Q: A proline, the middle one of three in a row, stands out on this face of NEDD8, a ubiquitin-like protein. The binder is an antibody Fv.
Target sequence: MLIKVKTLTGKEVELDIEASDKVERIKEKVEAKEGIPPPQQRLIYAGKQMSDEKTAADYKITGGAVLHLVLALRGGLIA
Starting design: VH: QVQLTESGPGLVAPSQSLSITCTVSGFSSDNLVVHWVRQPPGKGLEWLVVIFEADLTAYNSALKSRLSISKDNSKSQVFLKMNSLQTDDTAMYYCARWQGKRYWGQGTTLTVSS VL: DIELTQSPATLSVTPGDSVSLSCRASQSVSKYLHWYQQKSHESPRLLIKYATQLLSGIPSRFSGSGSGTDFTLSINSVETEDFGMYFCQQSQNYPFTFGGGTKLEIK

Folding the sequences together gives this model.
């Protein structure tokens, strides 16, 4: 199914995902397109931060869903 | 095809500043997420800094006070500046783009010597 | 900072031998540990990402294992083109860090 991930600048990135994909796998697909390592990604859907261990199906994500990406720089190094 | 090319001064005196340019081709200029890594002669690799979209950055904490990074999206260029150079800053400097594949430039050598 | 300790520092082997290279992290990096090969006068080449995922174009004699703090790169039946430096790198936390490397050399 096709979904969109909206970045901080409003850019939308289209991903092809499976309902069985874990959130960590979705973050890997974001890295393949945007170059942001998964540990530095925070994905938000329906106002909630998504957990890496859960699946797209667990969040009831269907085609055309829009996820929001926020950067969470692990290690506390932000300029 | 994505390519990265570093260009820099080669030789710099101690206490002066370094400015190195990374030029990225074969990729969209609105997604210049670039890392800088250095390698002293005969030694290992040291990660320096990354710049993300919206100019968010993360620095190596040991070097943060001497480093700055910027970009010019219209030219597909990323700029690394390092102040107060010492002889132990002598290294090969690489720019890299890390996504599904990991693209590295060929590197540019900096020698800090009087 | 997460320190990566690679061992041994040097492996001297004959082509056809099988070897294992170790990388230990000072704290958990989950699966976000990557392996590079670097030959003299070349940029690093990514072999394995996320501890176990072999990159396209890398020979199947290379494999990775581990998670958390203990990681292994294995080369089954070393070929002459495999001699060089091997580095591990973590992307769990900033600053990103590399191990000190293992030199694989001909005996």
């Amino acid at each position: 199914m096709l979904i969109k991930v909206k970045t901080l600048t409003g850019k939308e990135v289209e991903l092809d995902i499976e309902a069985s994909d874990k959130v960590e796998r979705i973050k890997e697909k974001v890295e393949a397109k945007e170059g942001i390592p998964p540990p530095q990604q925070r994905l938000i859907y329906a106002g909630k931060q998504m957990s890496d261990e859960k699946t797209a199906a667990d969040y009831k994500i269907t085609g055309g869903a829009v996820l929001h990406l926020v950067l969470a720089l692990r290690g506390g190094l932000i300029a | 095809q994505v390519q990265l090319t570093e260009s820099g001064p080669g030789l710099v005196a101690p206490s002066q500043s370094l400015s190195i340019t990374c030029t990225v081709s074969g990729f969209s200029s609105d997604n210049l997420v670039v890392h800088w890594v250095r390698q002293p002669p005969g030694k290992g690799l040291e990660w320096l800094v990354v710049i993300f979209e919206a100019d968010l950055t993360a620095y190596n904490s040991a070097l943060k006070s001497r480093l700055s990074i910027s970009k010019d999206n219209s030219k597909s260029q990323v700029f690394l500046k390092m102040n107060s150079l010492q002889t132990d800053d002598t290294a090969m400097y690489y720019c890299a783009r890390w996504q599904g594949k990991r693209y590295w430039g060929q590197g540019t050598t900096l020698t800090v010597s009087s | 900072d997460i320190e990566l300790t690679q061992s041994p520092a040097t492996l001297s082997v004959t082509p056809g031998d099988s070897v294992s290279l170790s990388c230990r992290a000072s704290q958990s990096v989950s699966k976000y540990l990557h392996w590079y090969q670097q030959k003299s006068h070349e940029s690093p080449r990514l072999l394995i990402k996320y501890a176990t995922q072999l990159l396209s174009g890398i020979p199947s004699r290379f494999s990775g294992s581990g998670s958390g703090t203990d990681f292994t790169l294995s080369i089954n039946s070393v070929e002459t083109e495999d001699f060089g430096m091997y580095f591990c790198q973590q992307s769990q936390n900033y600053p990103f860090t590399f191990g000190g490397g293992t030199k694989l050399e001909i005996k």
How do they meet?

A: VL covers the target's Pro37, Pro38 and Pro39 and nearby glutamates, while VH reaches Thr7, Lys11, Leu71 and the C-terminal tail. Binder residues are marked VH or VL and numbered sequentially along each chain; unmarked residues are NEDD8's. All structures and binding effects here are model predictions, which experiments might not bear out.

Q: VL Gln92 lies against Pro39, and its backbone hydrogen-bonds to Gln40. What does VL Gln92Trp do?

A: Predicted binding is about the same, so the starting design remains the baseline. Tryptophan keeps those contacts and adds Arg74, but VL Tyr94 loses Leu77, perhaps cancelling the gain.

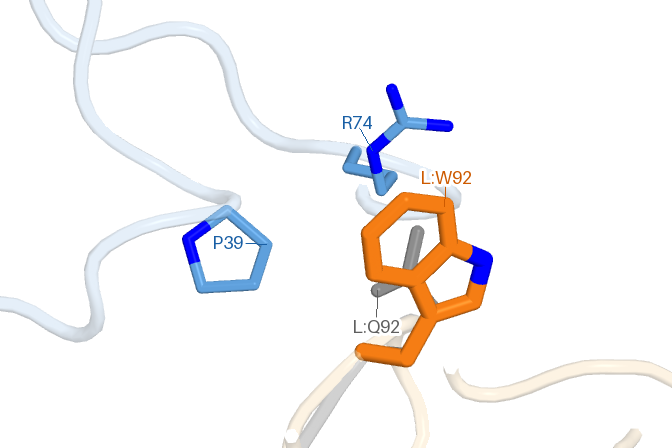
VL Gln92Trp near Pro39 and Arg74, with the old side chain gray, the new one orange and target residues blue. Each close-up shows one of several predicted models, with close polar atoms joined by dashes; the text counts only contacts that most of the models share.

Q: VH Asp30 forms a salt bridge with Lys11. What about VH Asp30Gly?

A: The calculation shows no preference. Glycine only grazes Lys11, and contacts elsewhere with Leu77 and Pro39 lapse. The bridge seems dispensable, as ion pairs competing with water often are.

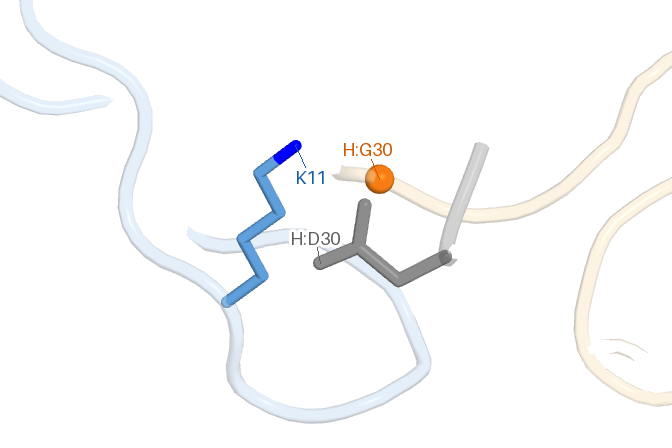
VH Asp30Gly beside Lys11.

Q: VH Ala58 rests on Leu77. How does VH Ala58Lys fare?

A: It comes out level with the baseline. Lysine hydrogen-bonds to the Arg74 backbone, but packing on Leu77 and Pro39 and the Lys11 bridge are lost, apparently an even trade.

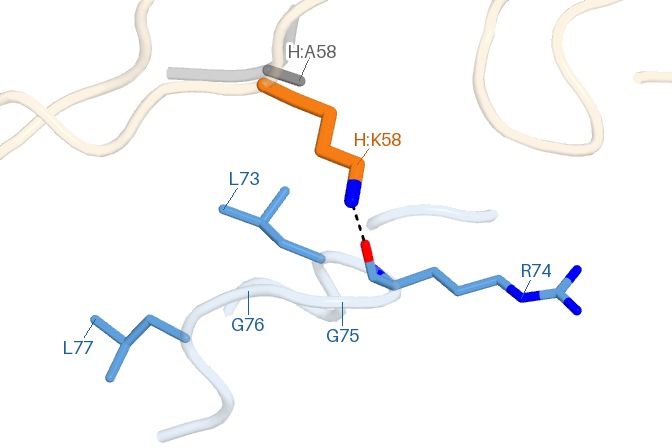
VH Ala58Lys beside the tail from Leu73 to Leu77.

Q: VL Tyr32 sits against Pro38 and Pro39. What happens with VL Tyr32Lys?

A: The calculation strongly disfavors it. No reliable binding arrangement emerges, so new contacts cannot be described. Aromatic faces stack well on proline rings, and a flexible, charged chain probably cannot substitute.

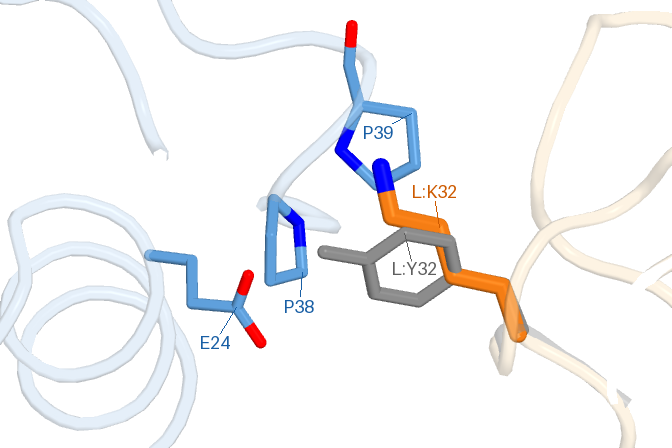
VL Tyr32Lys laid onto the baseline's pose, near Glu24, Pro38 and Pro39.

Q: VL Phe96 touches Pro37. And VL Phe96Trp?

A: Predicted binding hardly moves. The larger ring still meets Pro37, though VL Tyr94 loses Leu77. Either aromatic seems to fit here.

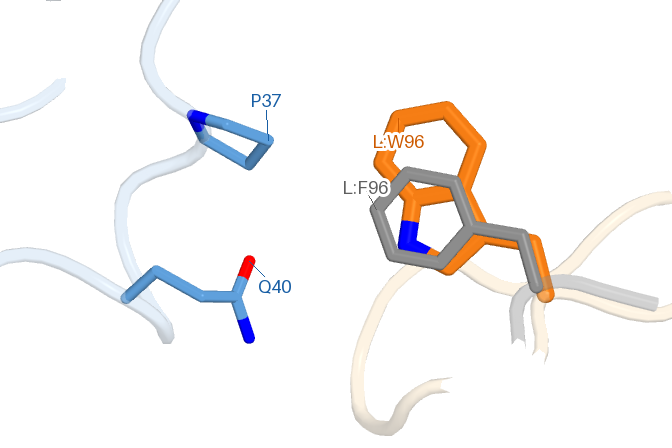
VL Phe96Trp near Pro37 and Gln40.

Q: VH Asn31 hydrogen-bonds to Glu34. What comes of VH Asn31Tyr?

A: It is neither favored nor disfavored. Tyrosine hydrogen-bonds to Thr9 and lies against Thr9 and Lys11. VH Gln99 gains Lys33 and VH Glu53 is no longer near the like-charged Glu34, but the Glu34 hydrogen bond and Lys11 bridge go. These changes may balance.

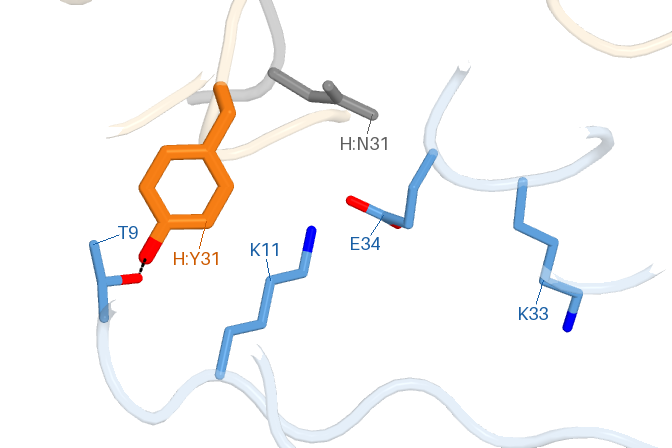
VH Asn31Tyr among Thr9, Lys11, Lys33 and Glu34.

Q: What if VL Tyr32Asp replaces the ring on Pro38 and Pro39?

A: Predicted binding is far weaker, and the complex cannot be placed with confidence. With both charges disfavored, losing the ring is the likely common cause, although nearby Glu24 and Glu28 could also repel aspartate.

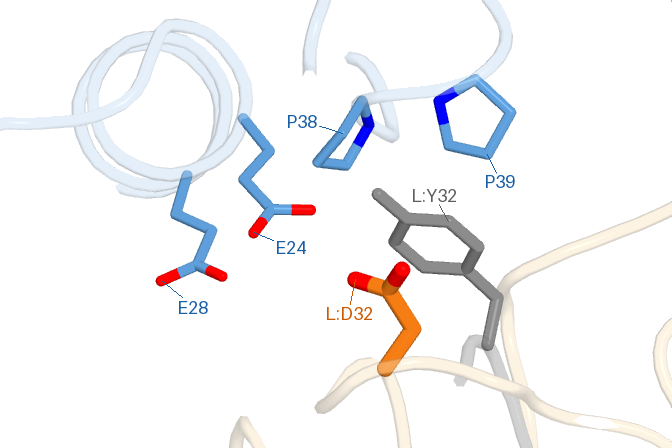
VL Tyr32Asp with Glu24, Glu28, Pro38 and Pro39.

Q: VH Leu56 contacts Leu71. How about VH Leu56Met?

A: The calculation treats the two about equally. Methionine keeps Leu71 and reaches Leu73 and Leu77. Both side chains suit a hydrophobic patch, but the contacts do not explain why the extra reach earns nothing.

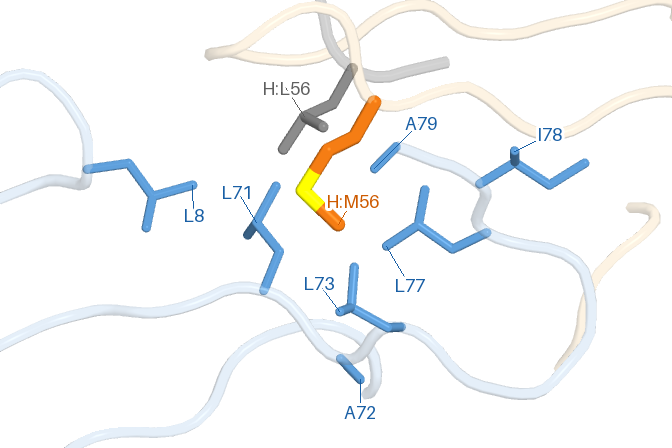
VH Leu56Met near Leu8, Leu71, Leu73 and Leu77.

Q: VL Tyr50 lies on Glu28 and hydrogen-bonds to Glu31. What does VL Tyr50Lys give?

A: Weaker predicted binding. Lysine forms salt bridges with both glutamates, VL Tyr32 bonds to Glu24, and VH Thr57 and VH Lys64 reach Ile78. Even so, the ring's broad surface seems worth more than charge pairing, which requires shedding water.

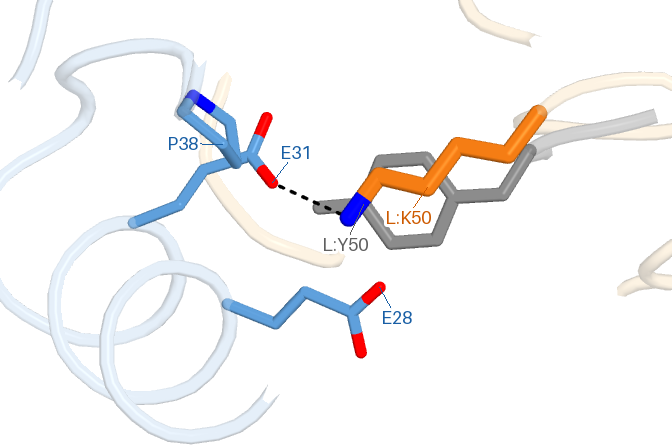
VL Tyr50Lys near Glu28, Glu31 and Pro38.

Q: VH Arg97 only brushes Lys33 and Glu34. What is the effect of VH Arg97His?

A: Predicted binding is essentially unchanged. Histidine has no lasting contact with NEDD8, and in this baseline there seems little to lose.

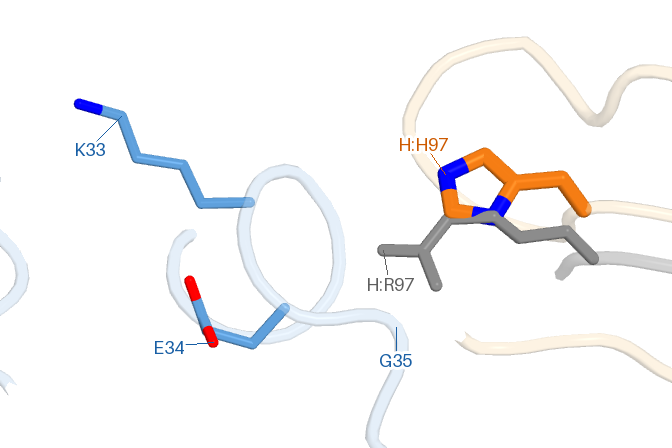
VH Arg97His near Lys33, Glu34 and Gly35.

Q: Take VL Tyr50 again, on Glu28 and Glu31. How does VL Tyr50Gln compare?

A: This candidate is disfavored by the calculation. Glutamine keeps Glu28 but drops the Glu31 bond. VL Lys31 and VL Tyr32 add contacts with Glu24, while VL Tyr94 loses Leu77. Since lysine engages Glu31 and also falls short, the missing ring is the likelier explanation.

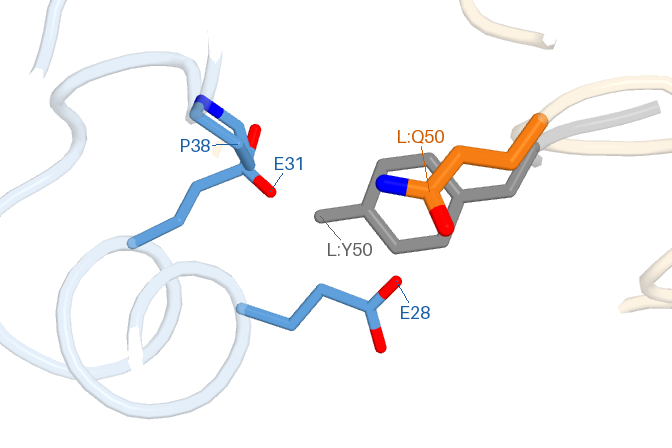
VL Tyr50Gln near Glu28, Glu31 and Pro38.

Q: VL Pro95 makes no persistent contact with NEDD8. What about VL Pro95Ser?

A: Predicted binding is stronger, and this becomes the baseline. Serine has no lasting contact either, but its surroundings shift. VL Tyr94 trades packing on Gln40 for a hydrogen bond to the Arg74 backbone, and VH Trp98 takes over Pro37 from VL Phe96. VH Leu56 gains Ile78 as VH Ala58 loses Leu77. Removing proline's backbone constraint may let CDR-L3 settle differently.

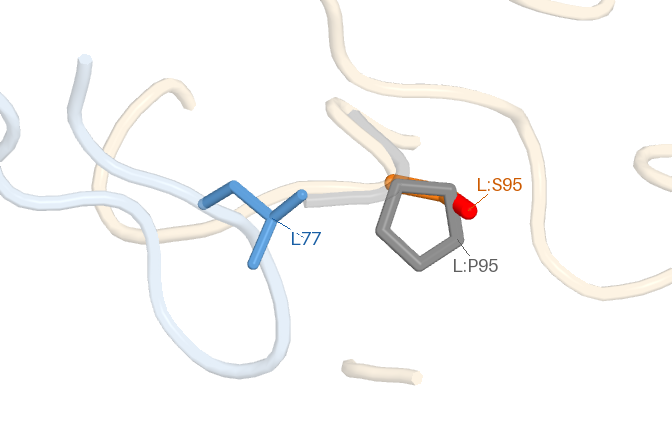
VL Pro95Ser with Leu77.

Q: VL Ser91 makes only glancing contact with Pro37, Pro39 and Gln40. What does adding VL Ser91Asp do?

A: The calculation favors it, and the baseline now carries both mutations. Aspartate sits against Pro37, and its backbone hydrogen-bonds to Gln40. VH Phe52 moves from Pro37 and Leu73 to Leu77. VH Leu56 releases Ile78, which now meets VH Tyr59 and pairs backbone to backbone with VH Thr57. A closer fit at Pro37 and along the tail may matter more than the charge.

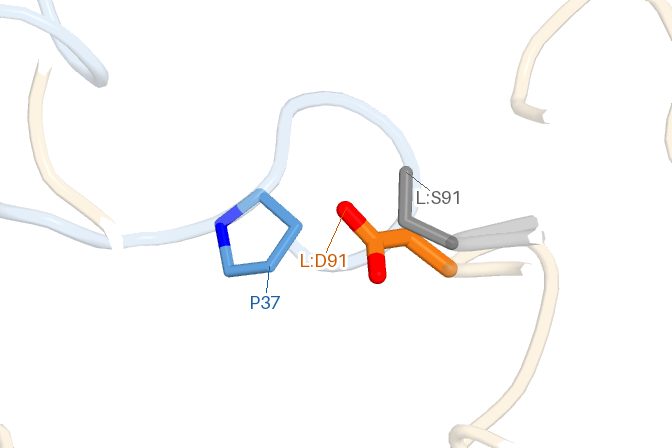
VL Ser91Asp beside Pro37.

Q: VL Tyr32 still covers Pro38 and Pro39. How does VL Tyr32His fare?

A: Predicted binding is weaker. Histidine holds Pro39 but not Pro38. VL Tyr50 and VL Tyr94 gain hydrogen bonds to Glu31 and Gln40, while VH loses packing on Thr7 and a bond to Glu31. The smaller ring seems only a partial substitute.

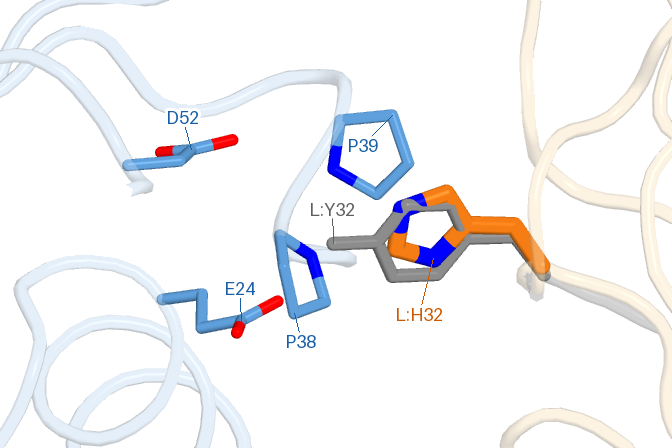
VL Tyr32His with Glu24, Pro38, Pro39 and Asp52.

Q: And VL Tyr32Leu, against those same prolines?

A: It is heavily disfavored, with no dependable model of the complex. Hydrophobicity alone appears insufficient. Every non-aromatic replacement costs much more than histidine, which points to a need for a flat ring.

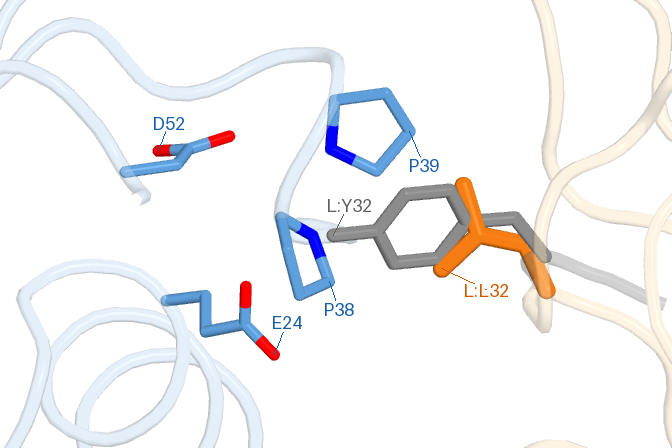
VL Tyr32Leu with Glu24, Pro38, Pro39 and Asp52.

Q: In this baseline, VL Tyr94 contacts Gln40, Arg74 and Leu77 and hydrogen-bonds to the Ala72 backbone. What follows from VL Tyr94Gln?

A: The calculation disfavors it. Glutamine bonds to the Ala72 and Arg74 backbones and touches Leu73 and Arg74, but leaves Gln40 and Leu77. VH Phe52 slips from Leu77 to Leu73, and VH loses Ala79 and the Ile78 backbone pairing. Tyrosine's bulk probably helps position the tail.

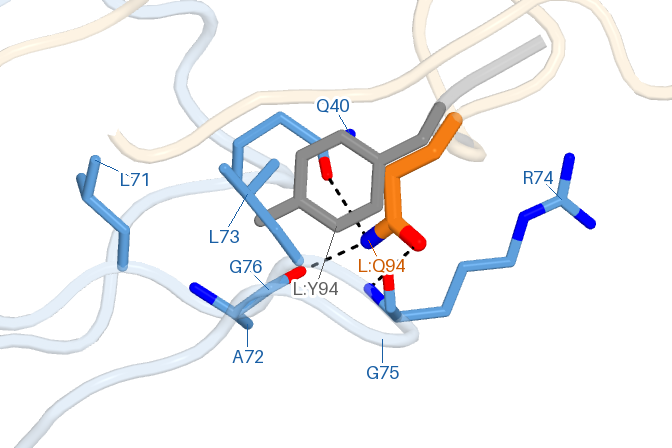
VL Tyr94Gln near Gln40 and the stretch from Leu71 to Gly76.

Q: What about VL Tyr94His, at the same spot among Gln40, Ala72, Arg74 and Leu77?

A: Predicted binding is much weaker. Histidine touches Leu73 and Arg74 but loses Gln40, Leu77 and the Ala72 bond. VH again gives up Leu77 and Ala79, though it gains Leu73 and Leu8. Glutamine's backbone bonds may explain its smaller penalty, while tyrosine supplies both bonding and broad packing.

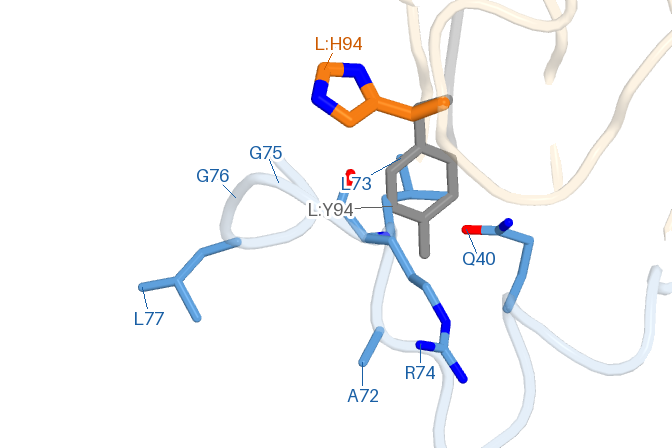
VL Tyr94His near Gln40 and the stretch from Ala72 to Leu77.

Q: VH Arg97 now skims Lys33, Glu34 and Gly35. What does VH Arg97His do in this baseline?

A: Here it is disfavored by the calculation. Histidine still grazes Glu34 and Gly35, but the VH Gly100 backbone loses its hydrogen bond to Glu31. Arginine may support a CDR-H3 shape that this baseline relies on, so a mutation that is neutral in one background need not be in another.

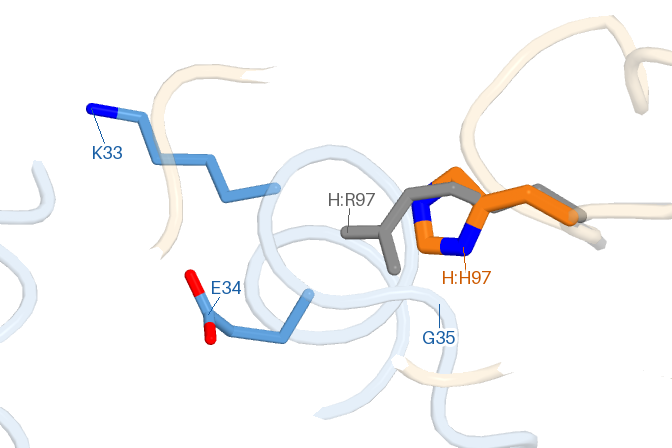
VH Arg97His near Lys33, Glu34 and Gly35.

Q: Which design is best overall?

A: The one with VL Ser91Asp/Pro95Ser. Its predicted binding is far stronger than the starting design's, and its interface is modelled with confidence.
Final design: VH: QVQLTESGPGLVAPSQSLSITCTVSGFSSDNLVVHWVRQPPGKGLEWLVVIFEADLTAYNSALKSRLSISKDNSKSQVFLKMNSLQTDDTAMYYCARWQGKRYWGQGTTLTVSS VL: DIELTQSPATLSVTPGDSVSLSCRASQSVSKYLHWYQQKSHESPRLLIKYATQLLSGIPSRFSGSGSGTDFTLSINSVETEDFGMYFCQQDQNYSFTFGGGTKLEIK

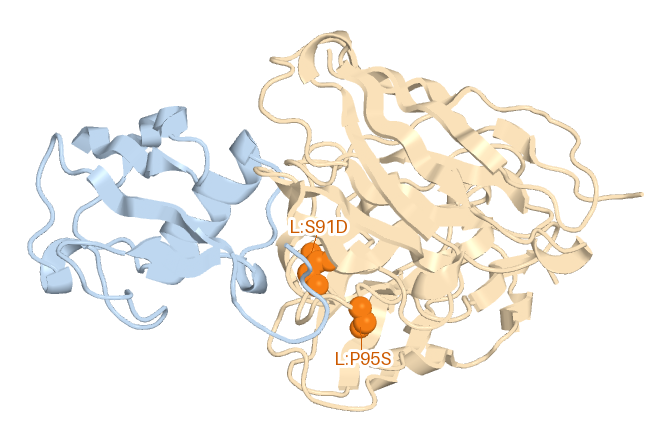
The whole final complex, with NEDD8 pale blue, the binder pale orange and the mutated side chains as orange spheres.

Q: What does this target want from a binder?

A: The predictions favor tyrosines at VL 32 over Pro38 and Pro39, at VL 50 against Glu28 and Pro38, and at VL 94 between Gln40 and the tail. They also favor aspartate at VL 91 against Pro37, serine over proline at VL 95 and, with those in place, arginine at VH 97. In the best model, VH Phe52, VH Leu56 and VH Tyr59 offer hydrophobic surfaces to Leu71 and the tail, while VH Thr57 pairs with the Ile78 backbone.

In the starting background, VH 30, 31, 56 and 58 and VL 92 and 96 tolerate the mutations tried, without predicted gain. The calculation argues against trading the three VL tyrosines for charged, aliphatic or smaller polar side chains, even where new salt bridges or hydrogen bonds appear.